The target was tRNA-(MS[2]IO[6]A)-hydroxylase from Flavobacteriaceae.

Target sequence: MLGLQFETETSWVDVAKSGLQQLLTDHAFAEQKAASNAVSIIINYSEETELVKDMSDIAIEEMEHFRMVHNLMVERGMVLGQATKNDYALQLQGFFPKTQDRTEALVHRLLVAALIEARSCERFKVFSDNMEDEQLSQFYKDLMISEANHYTLFLGYARKYMDKDIVNHKWGDLLAFEALMMKNRGTSAKVHG

Starting minibinder sequence: QKLAPKQRRIFEAYVKVLLGDYADGGKITKEELYDEARAGFEYILENVEAPASELNEDNMISLEELMKKVDVEVAATEAAMAAAQ

In silico complex, binder last:
């Protein structure tokens, strides 16, 4: 799915369902962190007019998703928990070496963002498809489309700023690393857990 | 068996993840860290293509050599953990 090299096991769904408050808290803050990343791109690449317009739209959409998840929690009598470190995103961000080339740094950020969206889309599908709770199933099914659109946008910009073949090699390397990281990790009630 | 530079870069990134988990309240044990590093090497060798231009023996590195480097990183991590106690 979306070129991912690791397929989420349905056992993750069981863990996520039994820790639903933790999953929804993690998901809400993942949306907020995605919005913050879009804002950071605007701040650091403000001269890129087309990029700035699209990152503005993404930041707004991600905060709307945060609010949707929080509203769902409130409807269920849940209180938003505390934000925790997003180990998955931090580990992906650490994959690419530091670079002084501003364009290369942007491409690395865009590829990491694209992969985060792709994994979220795959996790939302697995959760939605293995959920008897119709409200939750439909909620995550609707969010899949947004994640896929964000994935396409981020990957498209990476290929706009750098030679397509170089980007595809970087993308392939990142996909292999992500699969290795996911394959041998424990299971938790987190979107990327 | 040996890893090409691109494959080595992925291995080293994975070891960095393992070291972080080891240092973070013992999410994994030292034994698990070493087992996962070896499994990671085999996974990369089987699933990550190396460019033909990188298949020069002089640029390739063995598991044995990589594990010596992992030993150094584990020792450094343990020293940092002790200093934080």
């Amino acid at each position: 799915m979306l070129g991912l090299q690791f397929e989420t096991e349905t056992s993750w769904v069981d863990v996520a369902k039994s820790g639903l408050q933790q999953l929804l808290t993690d998901h809400a803050f993942a949306e907020q962190k995605a919005a913050s990343n879009a804002v950071s791109i605007i701040i650091n690449y403000s001269e890129e007019t087309e990029l700035v317009k699209d990152m503005s739209d993404i930041a707004i959409e991600e905060m709307e998703h945060f609010r949707m998840v929080h509203n769902l929690m409130v409807e269920r009598g849940m209180v938003l928990g505390q934000a925790t470190k997003n180990d998955y995103a931090l580990q992906l961000q650490g994959f690419f070496p530091k670079t002084q080339d501003r364009t290369e740094a942007l491409v690395h950020r865009l590829l990491v963002a694209a992969l985060i969206e792709a994994r979220s889309c795959e996790r939302f599908k697995v959760f939605s498809d293995n959920m008897e709770d119709e409200q939750l199933s439909q909620f995550y099914k609707d969010l899949m489309i947004s994640e896929a659109n964000h994935y396409t946008l981020f990957l498209g910009y990476a290929r706009k700023y750098m030679d397509k073949d170089i980007v595809n090699h970087k993308w392939g390397d990142l996909l292999a690393f992500e699969a290795l990281m996911m394959k041998n990790r424990g299971t938790s009630a987190k979107v990327h857990g | 068996q040996k890893l090409a530079p691109k494959q080595r870069r992925i291995f080293e990134a994975y070891v960095k993840v393992l070291l972080g988990d080891y240092a973070d309240g013992g999410k994994i044990t030292k034994e698990e860290l070493y087992d996962e590093a070896r499994a990671g090497f085999e996974y990369i060798l089987e699933n990550v293509e190396a460019p033909a231009s990188e298949l020069n023996e002089d640029n390739m590195i063995s598991l044995e050599e990589l594990m010596k480097k992992v030993d150094v990183e584990v020792a450094a991590t343990e020293a940092a953990m002790a200093a934080a106690q």

All structures and changes in binding described here were computed, not measured.

## Mutant 1: I10E, Y14L, D21L

All three substitutions lay in the binder's first helix. Ile10 had packed against the target's Phe95, Asp173 and Phe177, Tyr14 had rested on its Leu180, and Asp21 had grazed its Gln91. The mutant complex was predicted to be far looser than that of the running best, here the starting design.

No reliable binding pose emerged. Placing a carboxylate against two aromatic rings was a plausible cost, although the substitutions were not tested separately.

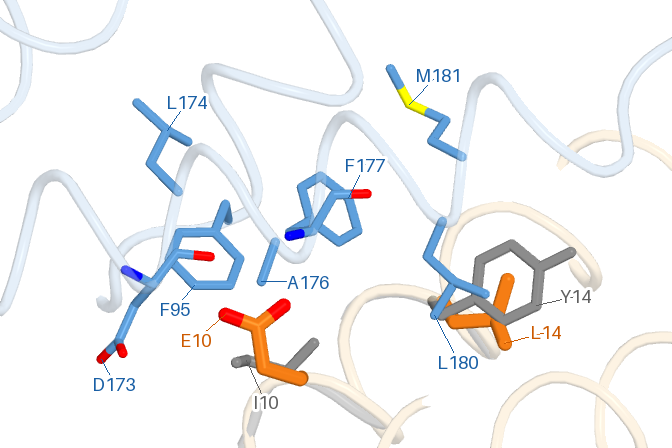
I10E and Y14L laid onto the earlier design's pose near target Phe95, Phe177 and Leu180, with old side chains in gray, new ones in orange and target residues in blue. Throughout, dashed lines are the polar contacts of just the one model drawn; a bond that most other predictions lack is treated as absent in the text.

## Mutant 2: V17D

Val17, in the binder's first helix, had packed against the target's Gln91 and Phe177. According to the prediction, V17D bound worse than the running best.

The mutant could not be placed on the target with confidence. Aspartate is costly to strip of water, so it probably suited the surface of Phe177 less well than valine did.

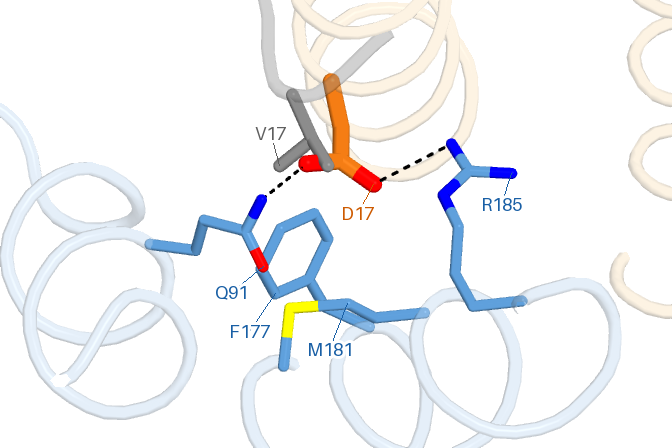
V17D beside target Gln91, Phe177 and Met181.

## Mutant 3: Y14G

This substitution removed the binder's Tyr14 side chain, which had lain against target Leu180. The computed affinity was lower than that of the running best.

The mutant's position on the target was uncertain. Glycine offers no ring for packing and tends to destabilize helices, and either effect could have contributed.

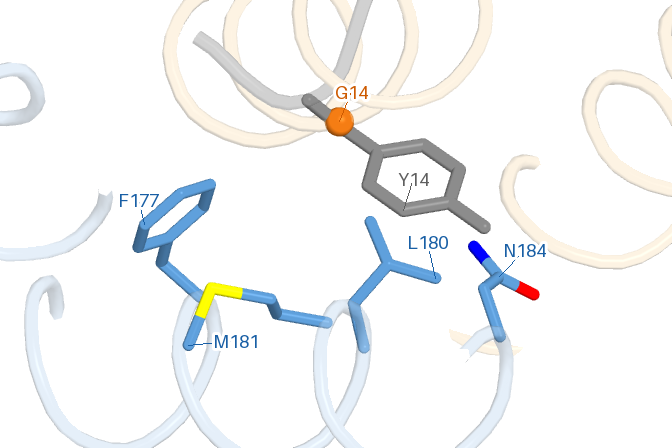
Y14G near target Leu180, Met181 and Asn184.

## Mutant 4: E36Y, G40Y, V48A

In the binder's second helix, Glu36 had packed against target Asn184 and Gly40 had just reached target Leu180. Val48, in a binder loop, had brushed target Ala176. The predicted outcome, relative to the running best, was a large loss.

There was no dependable pose to inspect. A tyrosine in place of Gly40 may have crowded the target's Leu180, but the other substitutions could also have mattered.

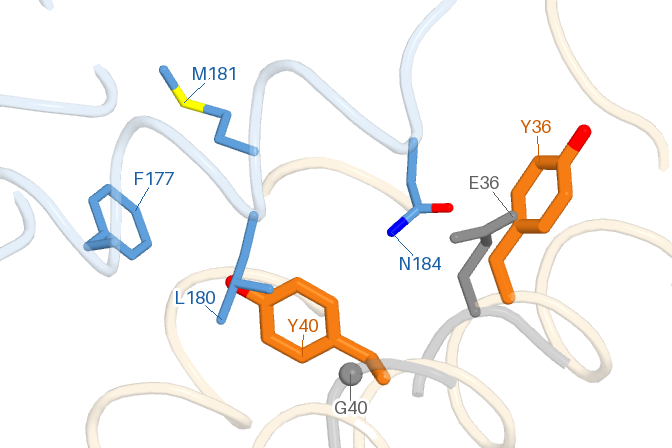
G40Y and E36Y near target Leu180 and Asn184.

## Mutant 5: V17S

Serine replaced the binder's Val17, which had touched target Gln91 and Phe177. Against the running best, modelled binding came out worse.

Ser17 kept the contact with Gln91 but lost the one with Phe177. Together with V17D, this suggested that the position needed a nonpolar side chain able to reach the target's ring, since even an uncharged polar residue fell short.

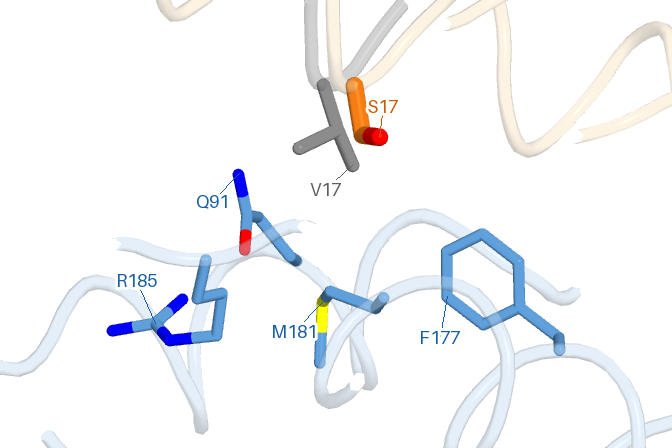
V17S beside target Gln91 and Phe177.

## Mutant 6: Y14M, K16L, G40W

The binder's Tyr14 had packed against target Leu180, while Lys16 and Gly40 had lightly touched target Gly94 and Leu180, respectively. Checked computationally, the mutant looked like a major downgrade from the running best.

No trustworthy pose was obtained. Both mutants with a bulky aromatic at position 40 fared very poorly, consistent with a shortage of room there, though neither isolated that substitution. Losing the Tyr14 ring may have added to the cost.

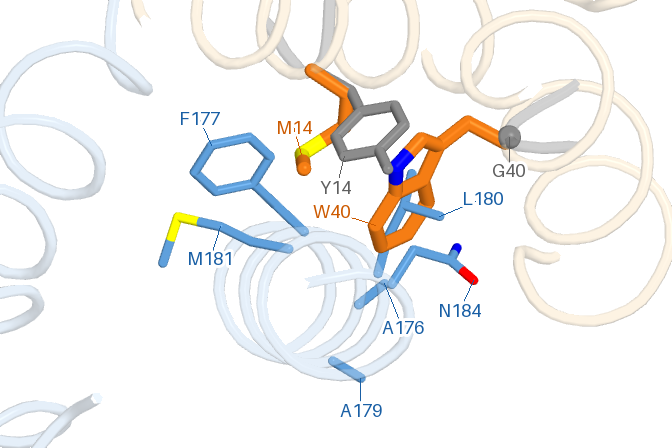
Y14M and G40W laid onto the earlier design's pose near target Phe177, Leu180 and Asn184.

## Mutant 7: S62T

Ser62 sat in a binder loop and had made no lasting contact with the target. The S62T complex was predicted to be about as tight as that of the running best.

Thr62 also stayed off the interface, which probably explained why this conservative exchange mattered so little. It was not kept, and the starting design remained the running best.

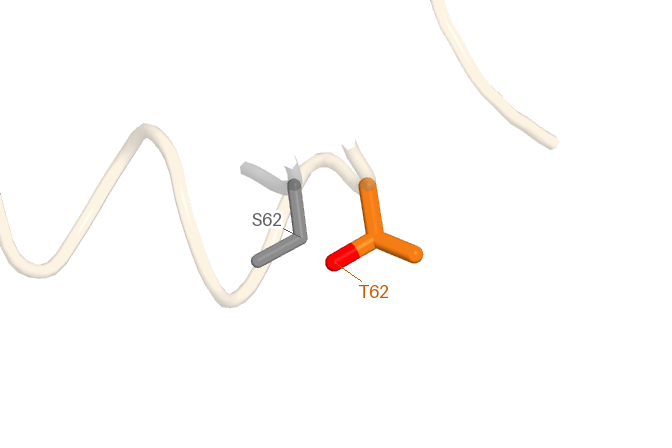
S62T, with no target residue close enough to be drawn.

## Mutant 8: E36K, A39E, I44L

These substitutions all fell in the binder's second helix. Glu36 had packed against target Asn184, Ala39 had lacked a steady partner, and Ile44 had rested on target Leu180. According to the prediction, the mutant bound far better than the running best, and all three substitutions were carried forward.

Lys36 formed a hydrogen bond to the backbone of target Asn184, Glu39 grazed the same residue, and Leu44 kept the packing on Leu180. The binder's Ile10 and Val48 also gained packing against target Ala176. Lysine can donate a hydrogen bond to a backbone carbonyl, which glutamate cannot, and leucine's different branching may have let the helices settle more snugly. No single substitution could be given the credit.

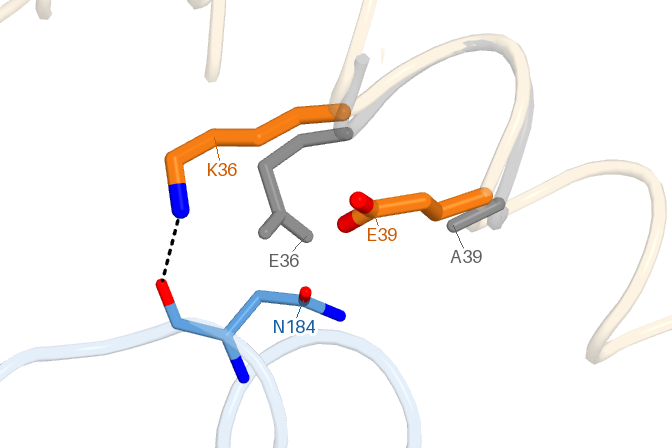
E36K and A39E beside target Asn184.

## Mutant 9: Y14H

In the new running best, the binder's Tyr14 had packed against target Leu180 and Asn184 and hydrogen-bonded to the latter. The expected affinity of Y14H was far lower than that of the running best.

His14 retained only the Leu180 contact. Elsewhere, the binder lost Arg9's salt bridge to target Asp173 and Val48's packing on target Ala176. New contacts from binder Ile10, Lys36 and Tyr43 to target Asp173, Asn184 and Gln5, respectively, apparently did not compensate. The smaller, more polar ring probably could not span the surface that tyrosine covered.

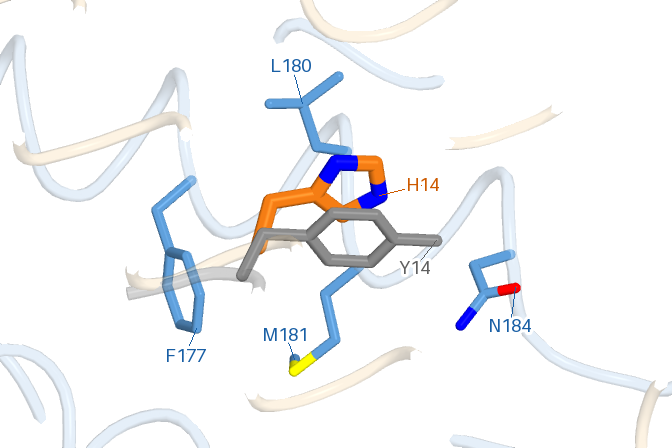
Y14H near target Leu180, Met181 and Asn184.

## Mutant 10: D24N, E39D, Y43F

The binder's loop residue Asp24 had brushed target Lys85. In the second helix, Glu39 had grazed target Asn184, and Tyr43 had packed against target Leu180 and Lys183. Compared with the running best, the predicted outcome was a loss.

Asn24 and Asp39 made no steady contacts, whereas Phe43 kept both partners and added target Ala179. Removing a negative charge near Lys85, shortening residue 39 or losing the tyrosine hydroxyl might each have hurt, but the contacts did not settle which.

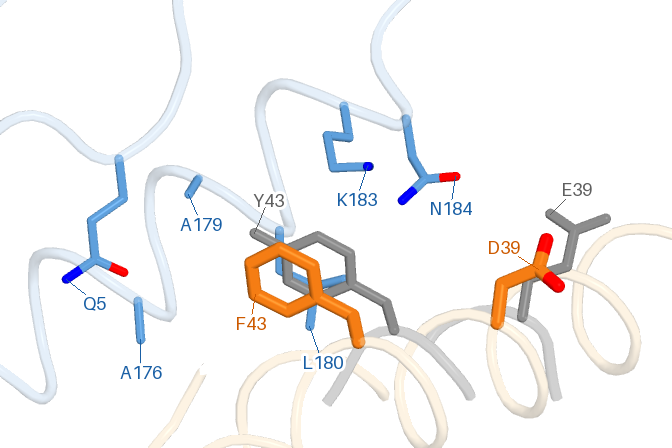
Y43F and E39D near target Ala179, Leu180, Lys183 and Asn184.

## Mutant 11: K27L

Lys27, in the loop between the binder's first two helices, had formed a salt bridge with target Asp87. Against the running best, K27L was modelled to bind far worse.

Leu27 found no lasting partner on the target. Leucine cannot pair with a carboxylate, and the size of the loss suggested that this charge pair was an important anchor.

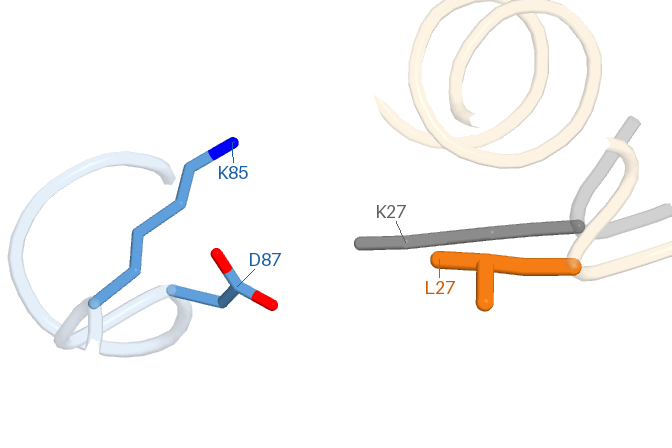
K27L near target Lys85 and Asp87.

## Mutant 12: R9S

Arg9, in the binder's first helix, had formed a salt bridge with target Asp173. Checked computationally, R9S looked like a downgrade from the running best.

Ser9 made no steady contact. The binder's Ile10 and Val48 both came off target Ala176, with Ile10 picking up Asp173, and Lys36 traded its backbone hydrogen bond for other contacts with target Asn184. Serine, short and neutral, could not replace the charge pair, and its loss probably let the binder shift.

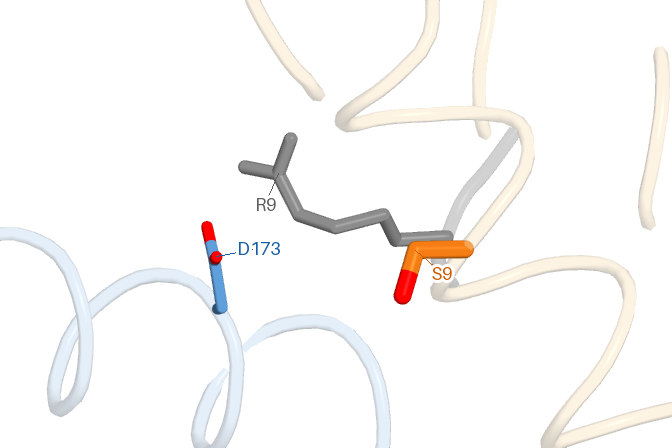
R9S near target Asp173.

## Mutant 13: K6R

In the running best, Lys6, near the start of the binder's first helix, had packed against target Asp173. The K6R complex was predicted to be tighter, and this mutant became the running best.

Arg6 formed a salt bridge with Asp173, which now paired with both Arg6 and Arg9 of the binder. Lysine had made such a bridge in the starting design but no longer did in the design it was changed from. Arginine's longer reach and broad charged group probably suited the geometry better.

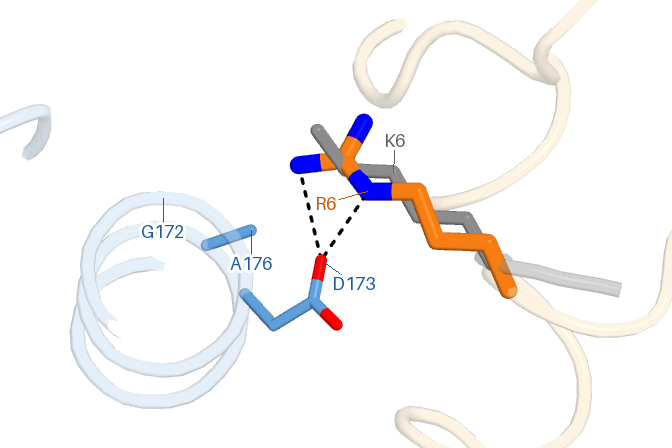
K6R beside target Gly172, Asp173 and Ala176.

## Mutant 14: R9E

This substitution reversed the charge of the binder's Arg9, which had paired with target Asp173. According to the prediction, R9E bound worse than the running best.

Glu9 did not engage the target. Binder Arg6 gained contacts with target His169 and Asp173, but Lys36 lost its hydrogen bond to the target backbone and Val48 left target Ala176. As with R9S, the likely cause was the missing salt bridge, which Arg6 apparently could not make up for.

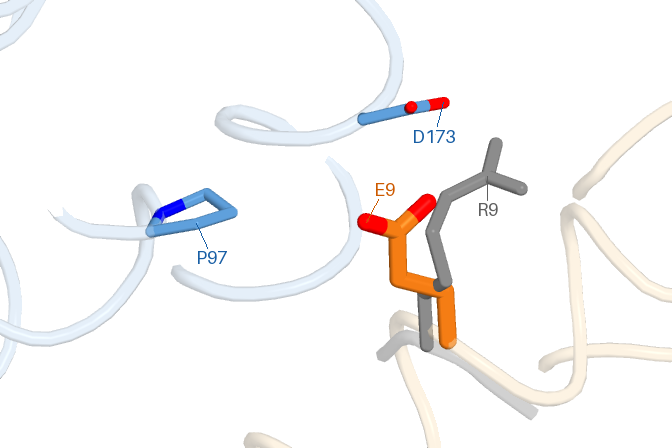
R9E near target Pro97 and Asp173.

## Mutant 15: I10V, Y14E, K36V

The binder's Ile10 had packed against target Phe95 and Phe177, and Tyr14 against target Leu180, Met181 and Asn184. Binder Lys36 had hydrogen-bonded to the Asn184 backbone. The mutant's computed affinity was lower than that of the running best.

Val10 touched target Ala176, Phe177 and Leu180 but no longer Phe95. Glu14 kept Leu180 and hydrogen-bonded to Asn184 but lost Met181, while Val36 only grazed Asn184. Binder Arg6 gained contacts with target His169, Gly172 and Asp173, yet Lys27's salt bridge to target Asp87 disappeared. That break and the thinner nonpolar coverage were plausible causes, though neither could be assigned to one substitution.

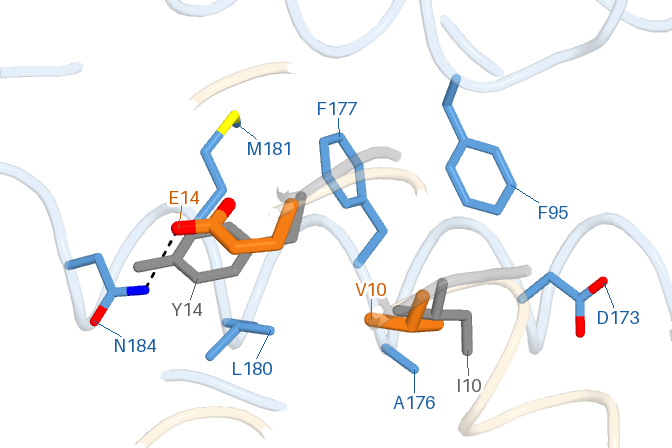
I10V and Y14E near target Phe95, Phe177, Leu180 and Asn184.

## Mutant 16: F11L, A13N, Y14F

In the binder's first helix, Phe11 had made no steady target contact, Ala13 had sat against target Phe95 and Phe177, and Tyr14 had covered target Leu180, Met181 and Asn184. Relative to the running best, the predicted outcome was a loss.

Leu11 stayed off the interface, Asn13 touched the same two rings, and Phe14 exchanged Met181 for Phe177. Binder Ile10 and Lys36 gained contacts with target Asp173 and Asn184, respectively, while Val48 lost target Ala176. A polar amide against aromatic rings may have been unfavorable, as may the loss of the tyrosine hydroxyl, but their effects were not separated.

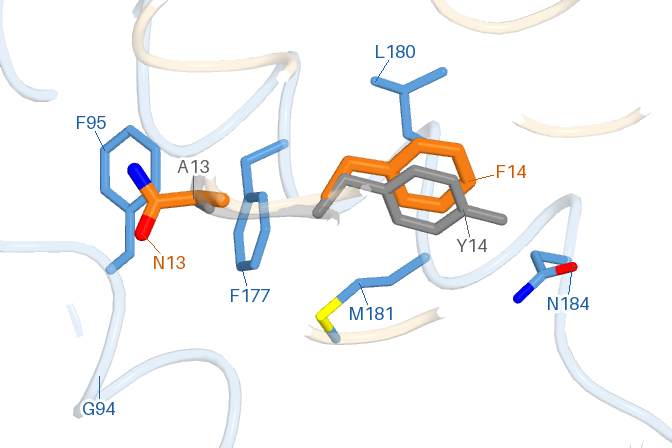
Y14F and A13N near target Phe95, Phe177, Leu180 and Asn184.

## The overall best design

The best design was mutant 13, carrying K6R, E36K, A39E and I44L. It was predicted to bind far better than the starting design, with a confidently modelled interface.

Final sequence: QKLAPRQRRIFEAYVKVLLGDYADGGKITKEELYDKAREGFEYLLENVEAPASELNEDNMISLEELMKKVDVEVAATEAAMAAAQ

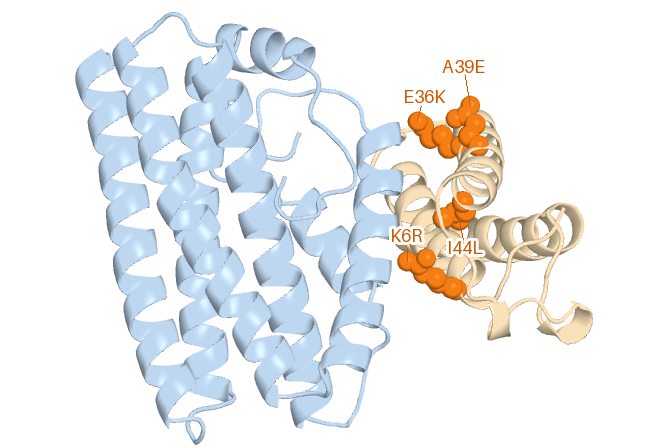
The whole final complex, with the target in pale blue, the binder in pale orange and the side chains that differ from the start as orange spheres.

## What the target wanted from a binder

The predictions favored a nonpolar face against the target's Phe95, Phe177 and Leu180, supplied by binder Ile10, Ala13, Tyr14, Val17, Tyr43 and Leu44, with Val48 reaching target Ala176. Single substitutions gave the clearest support for tyrosine at 14 and a nonpolar side chain at 17.

Around that face, they favored positive binder side chains: arginines at 6 and 9 for target Asp173, and lysine at 27 for target Asp87. Lysine at 36, bonded to the backbone of target Asn184, was favored as part of a set with Glu39 and Leu44.

The predictions disfavored replacing binder Tyr14, making position 17 polar, and removing the positive charge at 9 or 27. Polar residues at 10 or 13 and bulky rings in place of Gly40 also looked best avoided, although that evidence came only from mutants with several substitutions.